# A minibinder for a DUF3991 domain-containing protein

We begin with a helical minibinder of 73 residues, set against a DUF3991 domain-containing protein from Limosilactobacillus reuteri.

Here is the starting design: MKKISEEELRDYLKDKLNEEFIDAIIAFFYGDKKEAIKRSREIAVYLFGNDEKNIKRYVERIKYPVEELKKKL

And here is the target: RQPTHASFDYLTKTRKLSPKLIQEMYKAGLLRELRNGDAFFVWYDHQHKEVGGDEQGTSINHQKFGKRGTRKKVAWGAKKHFGFHFSVNFGNQPERLYVFESPIGALSFAQMHAKEYHGKQRFLSLNGSGSKVETITKFIGEFGVPKELHLGLDTDLGGFNGVLKAKQQVDWLKSLNIPALNDMKLVIDQPDHKYKDWNEQLQKNQDKSLHQQS

Structure prediction before any mutation:
């Protein structure tokens, strides 16, 4: 029997992520398919040990899951204050850390914008709203202080609240008088205000490209 | 649309959101334009300092999730 491709089809066809990007995530061990066909976005610590993951349903059921239409869950036993993350390294330019509420949001932003910056880039999903801002602190402590911290949270109330909480957390970090933290710039990179998240914006851009093809 | 009182909405939000953000949400929810701009601008100045372009964008952007909240309640 052939393996299922449910996670690949969902991510590339339903969520409009690049097949090449998704294949790279599988090859890197950052993504796998669970037995039920769900996507599993793998969390690694700084020693590259698996410490958790995000389970992303790939069967649409609006009656069961509402407007979102799919199951979403942090894996049982996932370690506190970790999340899905990956890196893009194009050179020796200043390092940026981008923060999102979901792996699909992070991948969507990277697909649209990673090529626009030639330095080291790190992408982190908080697996939820800004109530998870301690994950940012832990990540910076374990992976290093970026020159720029970009908040790409969703544009719902949780996302706006999360931006405020993240700014408060950054202010607390800067009160520690560590030079690298003092130099860190906070940038707010939420999607266009009419889109809930970066994936909705990605999908809109895909529709625009199709209408402009000749 | 159900008429939820300001006290009821504040109680609903107080365990979910920061108090400063709640004040802005309530002002937008009940159409108090002057208070809504004041409160969201205070938050935006905290976030963006003297970057007036981003302050204006922030104040304008908050109204959309408040409209979603109105549909929910």
């Amino acid at each position: 029997r052939q393996p299922t491709h449910a996670s690949f089809d969902y991510l590339t066809k339903t969520r409009k992520l690049s097949p090449k990007l998704i294949q790279e995530m599988y090859k890197a061990g950052l993504l796998r398919e669970l037995r039920n066909g769900d996507a599993f976005f793998v969390w690694y610590d700084h020693q590259h040990k698996e410490v958790g993951g995000d389970e992303q349903g790939t069967s649409i059921n609006h009656q069961k899951f509402g407007k979102r239409g799919t199951r979403k869950k942090v894996a049982w036993g996932a370690k506190k204050h970790f999340g899905f993350h990956f890196s893009v390294n194009f050179g020796n330019q200043p390092e940026r850390l981008y923060v999102f509420e979901s792996p699909i949001g992070a991948l969507s932003f990277a697909q649209m914008h990673a090529k626009e910056y030639h330095g080291k880039q790190r992408f982190l999903s908080l697996n939820g709203s800004g109530s998870k801002v301690e994950t940012i602190t832990k990540f910076i402590g374990e992976f290093g202080v970026p020159k720029e911290l970009h908040l790409g949270l969703d544009t719902d109330l949780g996302g706006f609240n999360g931006v405020l909480k993240a700014k408060q957390q950054v202010d607390w970090l800067k009160s520690l008088n560590i030079p690298a933290l003092n130099d860190m710039k906070l940038v707010i990179d939420q999607p266009d205000h009419k889109y809930k998240d970066w994936n909705e914006q990605l999908q809109k851009n895909q529709d625009k490209s199709l209408h402009q093809q000749s | 649309m159900k008429k939820i009182s300001e006290e009821e909405l504040r109680d609903y939000l107080k365990d979910k959101l920061n108090e400063e953000f709640i004040d802005a949400i309530i002002a937008f929810f009940y159409g108090d334009k002057k208070e809504a701009i004041k409160r969201s601008r205070e938050i935006a100045v905290y976030l963006f300092g003297n970057d007036e372009k981003n302050i204006k964008r922030y104040v304008e952007r908050i109204k959309y999730p408040v409209e979603e909240l109105k549909k929910k309640l």

Every structure and every effect we discuss is computed, with no experiment to confirm it.

The binder sits along a target helix that offers the hydrophobic side chains L157, F160 and L164. Binder residues L17, F21, I25, P65 and L69 gather around L157, while F21, Y58, R61 and P65 meet F160. From the binder's third helix, Y46 reaches target L164 and D171, and L47 and F48 cover I188 on a target strand. From the fourth, R61 and Y64 lean against H193 in a target loop.

At each step we mutate the parent sequence, meaning the best design so far, and compare the variant with it.

## The target helix and its neighbouring strand

We start in a binder loop with N18A, a change predicted to help binding. The asparagine touches target L164 and hydrogen-bonds to Q168. Alanine gives up both contacts and keeps only the backbone hydrogen bond to N161. Lost contacts hardly explain a gain, though a small side chain may simply fit this loop better. We carry N18A forward.

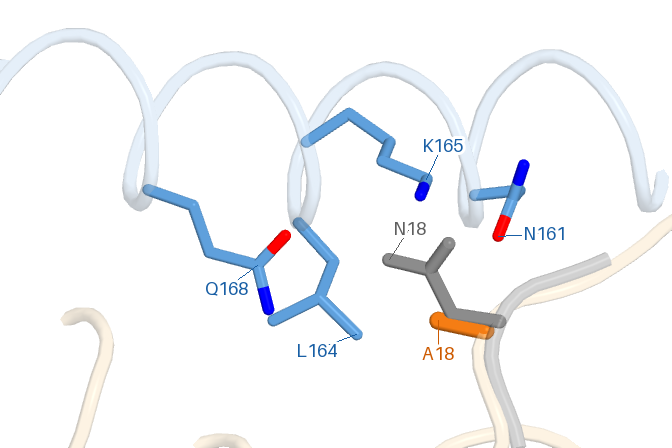
N18A beside target N161, L164 and Q168, with the old side chain in gray, the new one in orange and target residues in blue. Only one of the repeated predictions is pictured each time, with dashes for its possible hydrogen bonds; the description keeps to bonds found in a majority of the models.

The variant with F48K and R61K behaves in the prediction as a severely compromised binder. K48 still meets target I188, K61 still meets F160 and H193, and each hydrogen-bonds to the target backbone. Elsewhere, new hydrogen bonds appear, but binder Y64 and L69 lose their target contacts. With two mutations at once, we cannot assign the cost, and we keep the parent sequence.

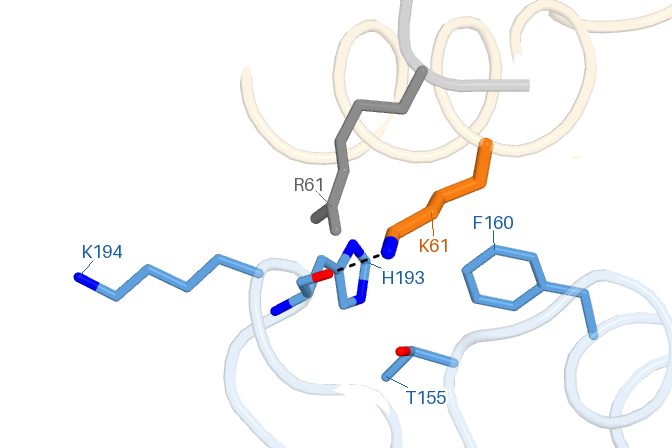
R61K near target T155, F160 and H193, with the old binder laid onto the new pose.

Next come K3N and I25V; relative to the parent sequence, predicted binding improves. Binder position 3 has no steady target contact before or after. In the second helix, I25 rests against target L157, which the shorter valine only grazes, and binder E20 gains a hydrogen bond to target Q168. A small shift in seating may be responsible, but neither mutation is isolated. Both join the parent sequence.

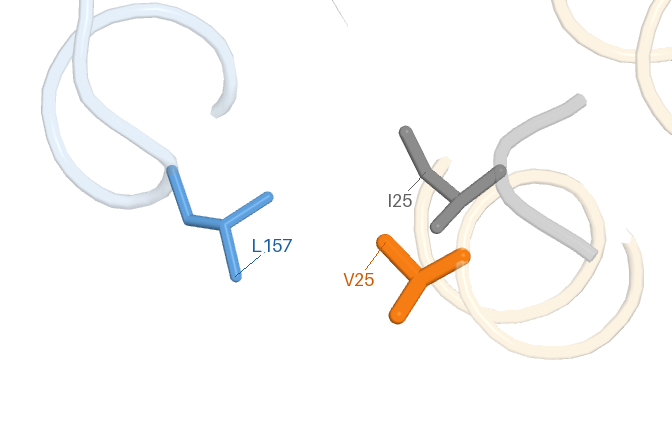
I25V next to target L157.

Relative to this parent sequence, F21S with P65L weakens the modelled association. The F21 ring spans target L157, F160 and N161, whereas serine merely brushes N161 and L164. L65 retains proline's partners, D156, L157 and F160. Nearby, binder I62 reaches F160 and R61 bonds to target T155, while binder L69 leaves L157. Losing the ring's hydrophobic cover is one plausible cost, and we set the pair aside.

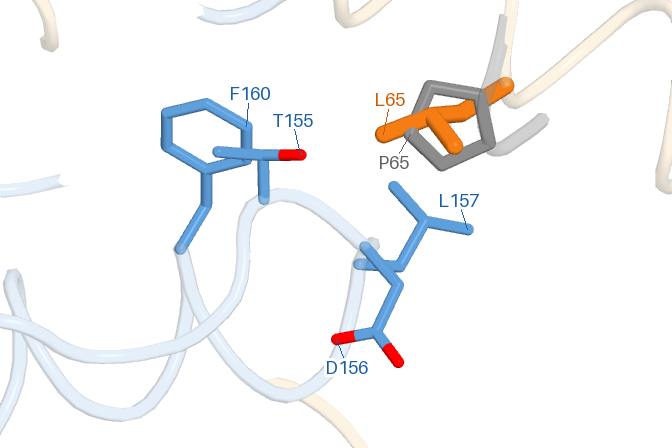
P65L among target T155, D156, L157 and F160.

The F48A change is predicted to hurt binding badly. Phenylalanine reaches from the third helix to target I188, and alanine holds no steady contact at all. Since this mutation comes alone, we can reasonably infer that covering that hydrophobic strand residue matters. F48 stays.

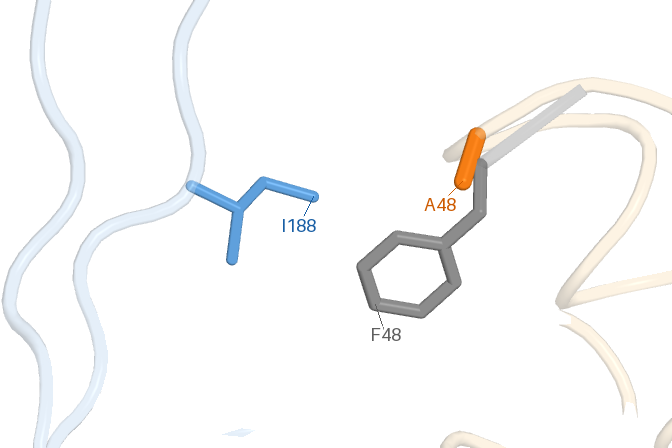
F48A opposite target I188.

## The fourth helix, facing target F160 and H193

Variant R61K is modelled as a much poorer binder than the parent sequence, so we leave it. Arginine and lysine are both long and positively charged, and both lie against target F160 and H193. The contacts do not explain the drop.

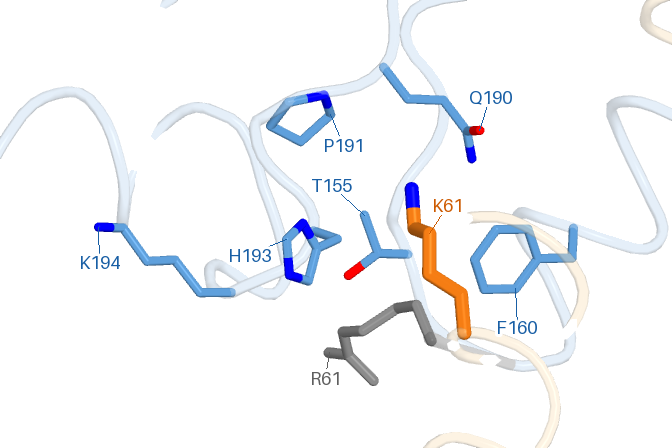
R61K with target T155, F160, Q190, P191 and H193.

Now take E20A with Y58E; predicted binding deteriorates sharply. In the parent sequence, E20 hydrogen-bonds to target Q168 and Y58 lies against F160. The variant cannot be placed reliably, so we have no new contacts to read. Removing a hydrogen bond could hurt, as could putting a negative charge beside a hydrophobic ring. Neither mutation is kept.

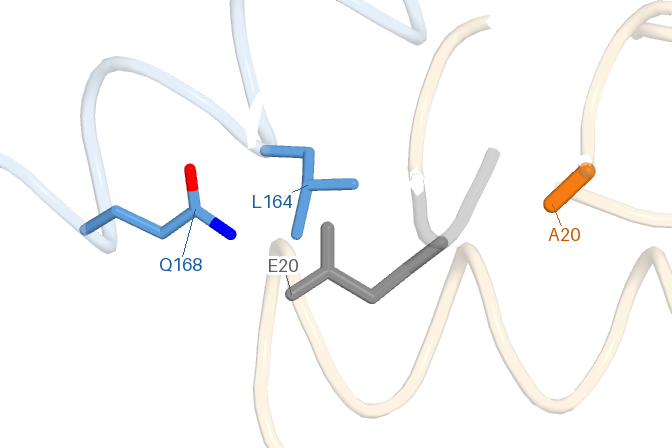
E20A near target L164 and Q168, with the variant laid onto the earlier design's pose.

Relative to the parent sequence, R57K greatly weakens the computed association. The arginine only skims target H193, and lysine finds no lasting partner. So slight a contact is a poor explanation for so large an effect. We retain R57.

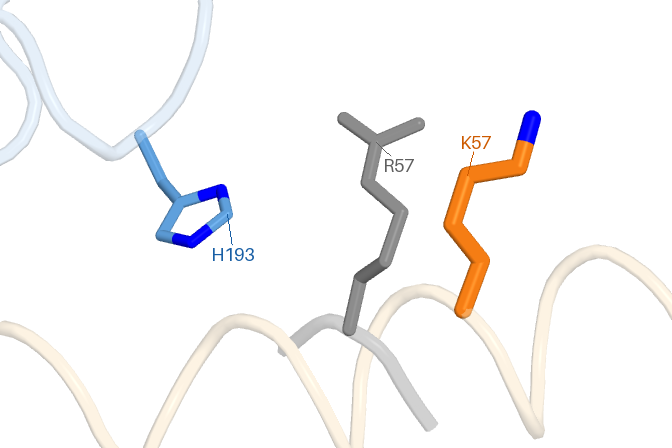
R57K beside target H193.

## Around target N161 and L157

The combined K16D, F21S and P65L change is predicted to be roughly neutral for binding. In the first helix, D16 keeps lysine's backbone hydrogen bond to target N161. S21 gives up the ring's packing but also bonds to N161, and L65 sits as it does with F21S alone. That pair falls behind without K16D, so the aspartate appears to offset its cost, although its own contact is unchanged. The parent sequence stands.

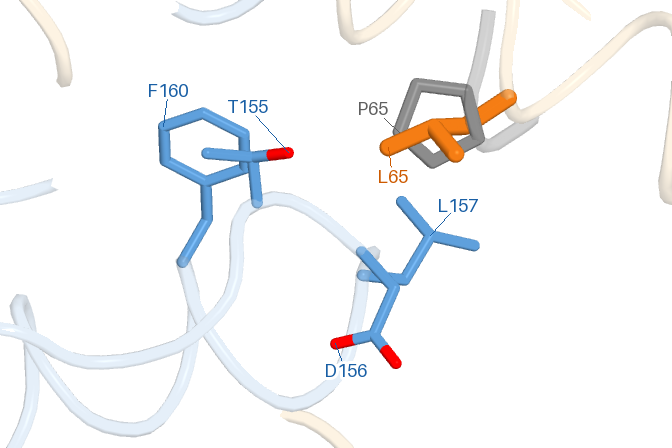
P65L against target D156, L157 and F160, with T155 alongside.

The variant carrying L17V, F48Y and P65L comes out as a far weaker predicted binder. In the binder loop, L17 rests on target N161, which valine scarcely reaches. Y48 keeps the contact with I188, and L65 again meets D156, L157 and F160. The shortened loop residue is a suspect, but this step cannot separate the three, and we discard the variant.

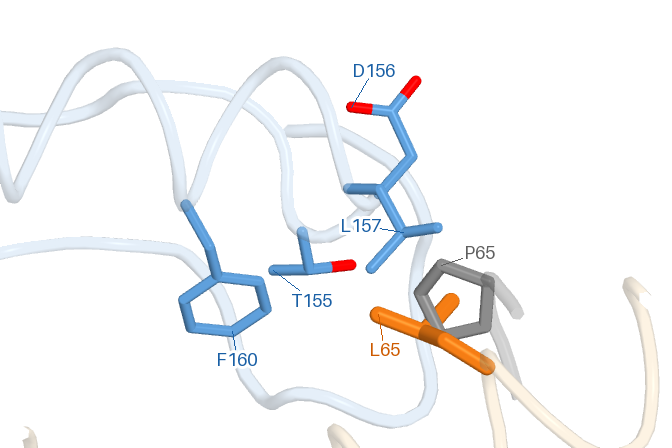
P65L and the surrounding target residues T155, D156, L157 and F160.

For R61K with L69F, expected binding falls far below that of the parent sequence. Beforehand, R61 touches target F160 and H193, and L69 touches L157. Afterwards we have no trustworthy placement. R61K is already costly alone in this background, so we learn little about the larger ring at 69, and we keep neither.

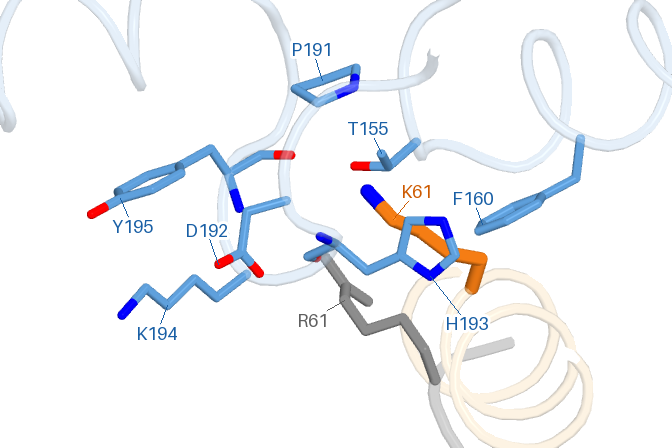
R61K near target T155, F160 and H193, with the variant superimposed on the earlier design's pose.

Compared with the parent sequence, A18Y, F21Y and P65E together greatly loosen the modelled association. Y18 keeps the backbone bond and adds packing against target N161 and L164. Y21 holds F160 but trades L157 and N161 for L164. E65 loses F160 and brings a negative charge next to target D156, while binder R61 gains bonds to T155. Charge repulsion or extra bulk could be at fault, and none of these mutations goes forward.

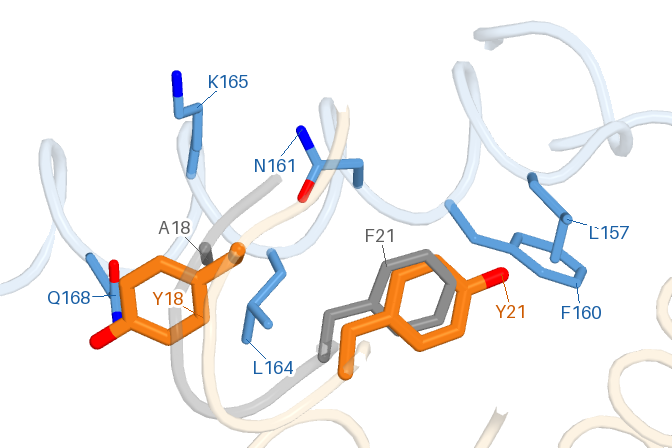
F21Y and A18Y along target L157, F160, N161 and L164.

The single change A18I is expected to hurt binding severely. Alanine bonds through its backbone to target N161, while the isoleucine variant has no dependable pose. Alanine now outperforms both asparagine and isoleucine, which suggests that this loop favors a small residue. A18 remains.

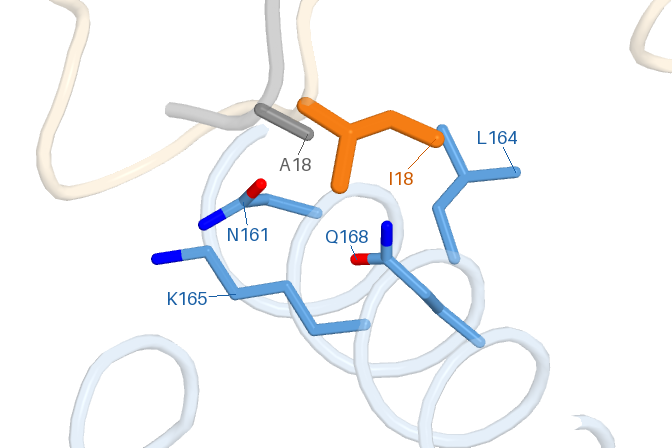
A18I beside target N161, L164, K165 and Q168.

## Across target H193, F160 and I188

Variant R61F behaves computationally as a compromised binder. Arginine touches both target F160 and H193, whereas phenylalanine keeps only H193. We might infer that position 61 does better when it bridges the two, though lysine shows that bridging alone is no guarantee. The parent sequence is unchanged.

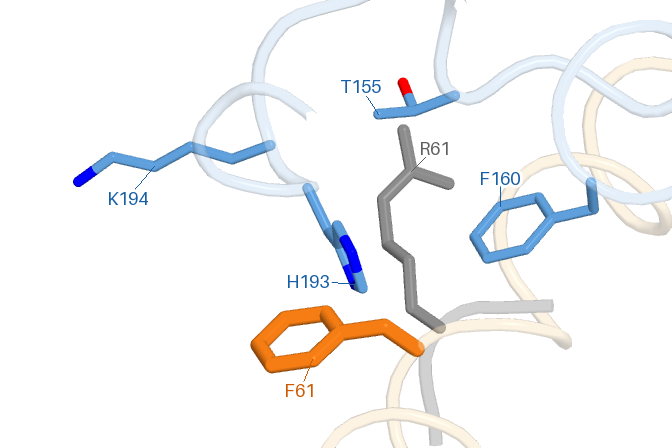
R61F with target T155, F160 and H193.

Now consider F48Y, R61K and P65L together; relative to the parent sequence, predicted binding improves greatly. Y48 preserves the ring against target I188. K61 keeps F160 and H193, adds T155 and hydrogen-bonds to the H193 backbone. L65 holds proline's contacts, and binder I62 joins in on F160 as L69 leaves L157.

Notice that we have seen each of these mutations in a losing variant. Perhaps leucine reseats the fourth helix in a way that suits lysine, but no variant isolates that pairing. The credit belongs to the combination, and all three enter the parent sequence.

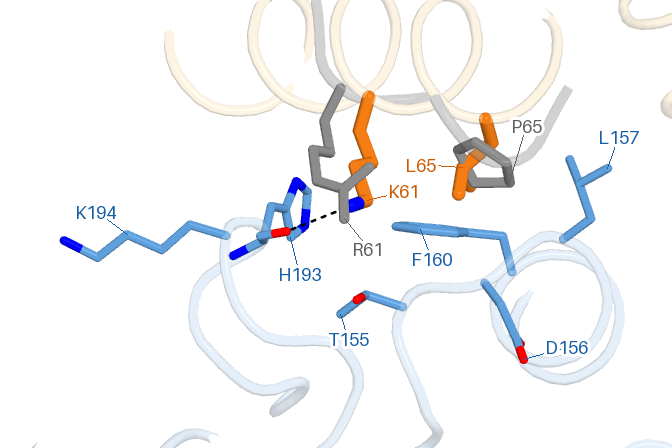
R61K and P65L facing target T155, D156, L157, F160 and H193.

Relative to the new parent sequence, F21W with V25I strongly weakens the predicted association. Tryptophan keeps target L157 and F160 but exchanges N161 for L164, and position 25 only grazes L157 either way. Binder E20 loses its packing against L164, and I62 loses F160. The larger ring may displace its neighbours, although it is not tested alone. We drop both mutations.

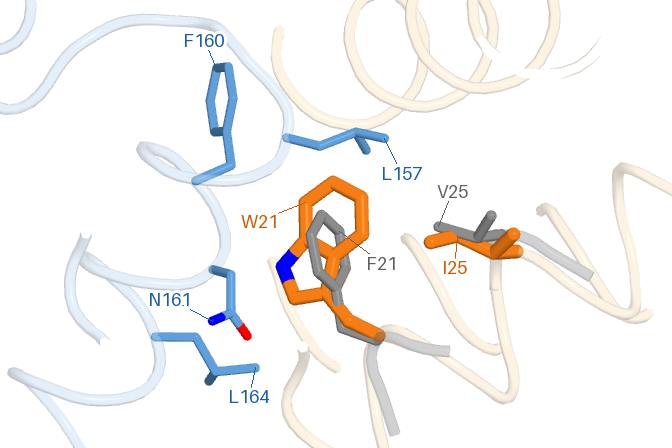
F21W and V25I near target L157, F160, N161 and L164.

The L47I and K61T change is computed to be about neutral for binding. In the third helix, I47 keeps target V163 and I188 but lets go of L164 and K167. T61 loses T155, yet still touches F160 and H193 and hydrogen-bonds to the histidine. A positive charge at 61 therefore seems dispensable in this setting. We stay with the parent sequence.

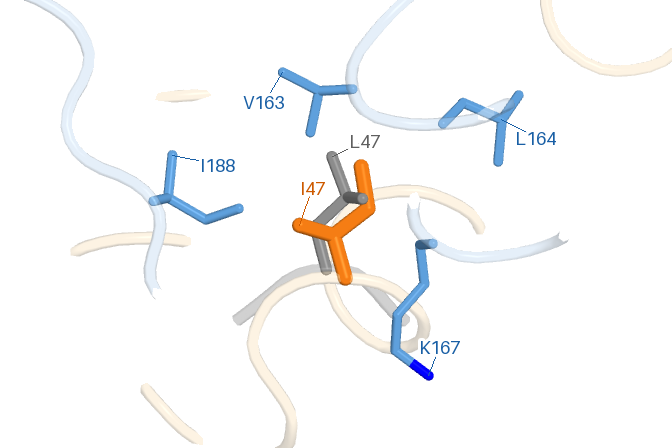
L47I among target V163, L164, K167 and I188.

## The interface as a whole

The best design carries K3N, N18A, I25V, F48Y, R61K and P65L. Its interface is confidently modelled, and it is predicted to bind far better than the start.

Here is its sequence: MKNISEEELRDYLKDKLAEEFIDAVIAFFYGDKKEAIKRSREIAVYLYGNDEKNIKRYVEKIKYLVEELKKKL

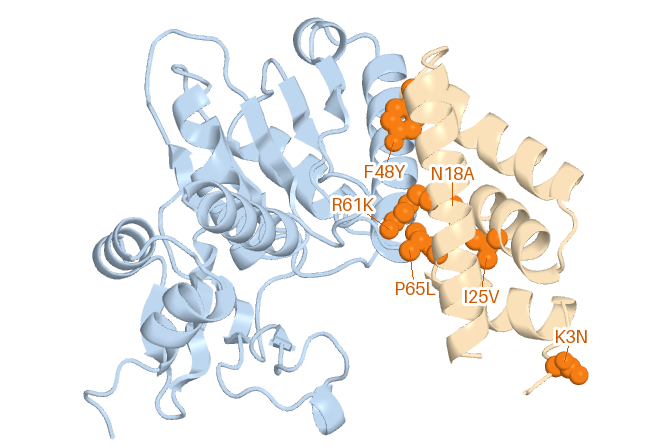
The final complex, with the target in pale blue, the binder in pale orange and side chains that differ from the start as orange spheres.

So what does this target want? The predictions favor hydrophobic cover over its helix, with binder F21 and L65 on L157 and F160, Y58 and I62 around F160, and I43, Y46 and L47 on L164. They favor an aromatic ring at binder position 48 against target I188, and a small residue at 18, whose backbone bonds to N161. Binder E20 and Y46 supply hydrogen bonds to target Q168 and D171 respectively.

At binder position 61, the preferred side chains touch both F160 and H193, and the choice depends on context. Arginine beats lysine as a single substitution, lysine does well alongside Y48 and L65, and threonine is tolerated there together with I47.

The predictions argue against bulk at 18, removing the ring at 48 and swapping R57 for lysine. More tentatively, since these come with other mutations, they disfavor larger rings at 21 and glutamate at 58 or 65. Above all, they favor choosing positions 48, 61 and 65 together, because a mutation that loses alone can belong to the best combination.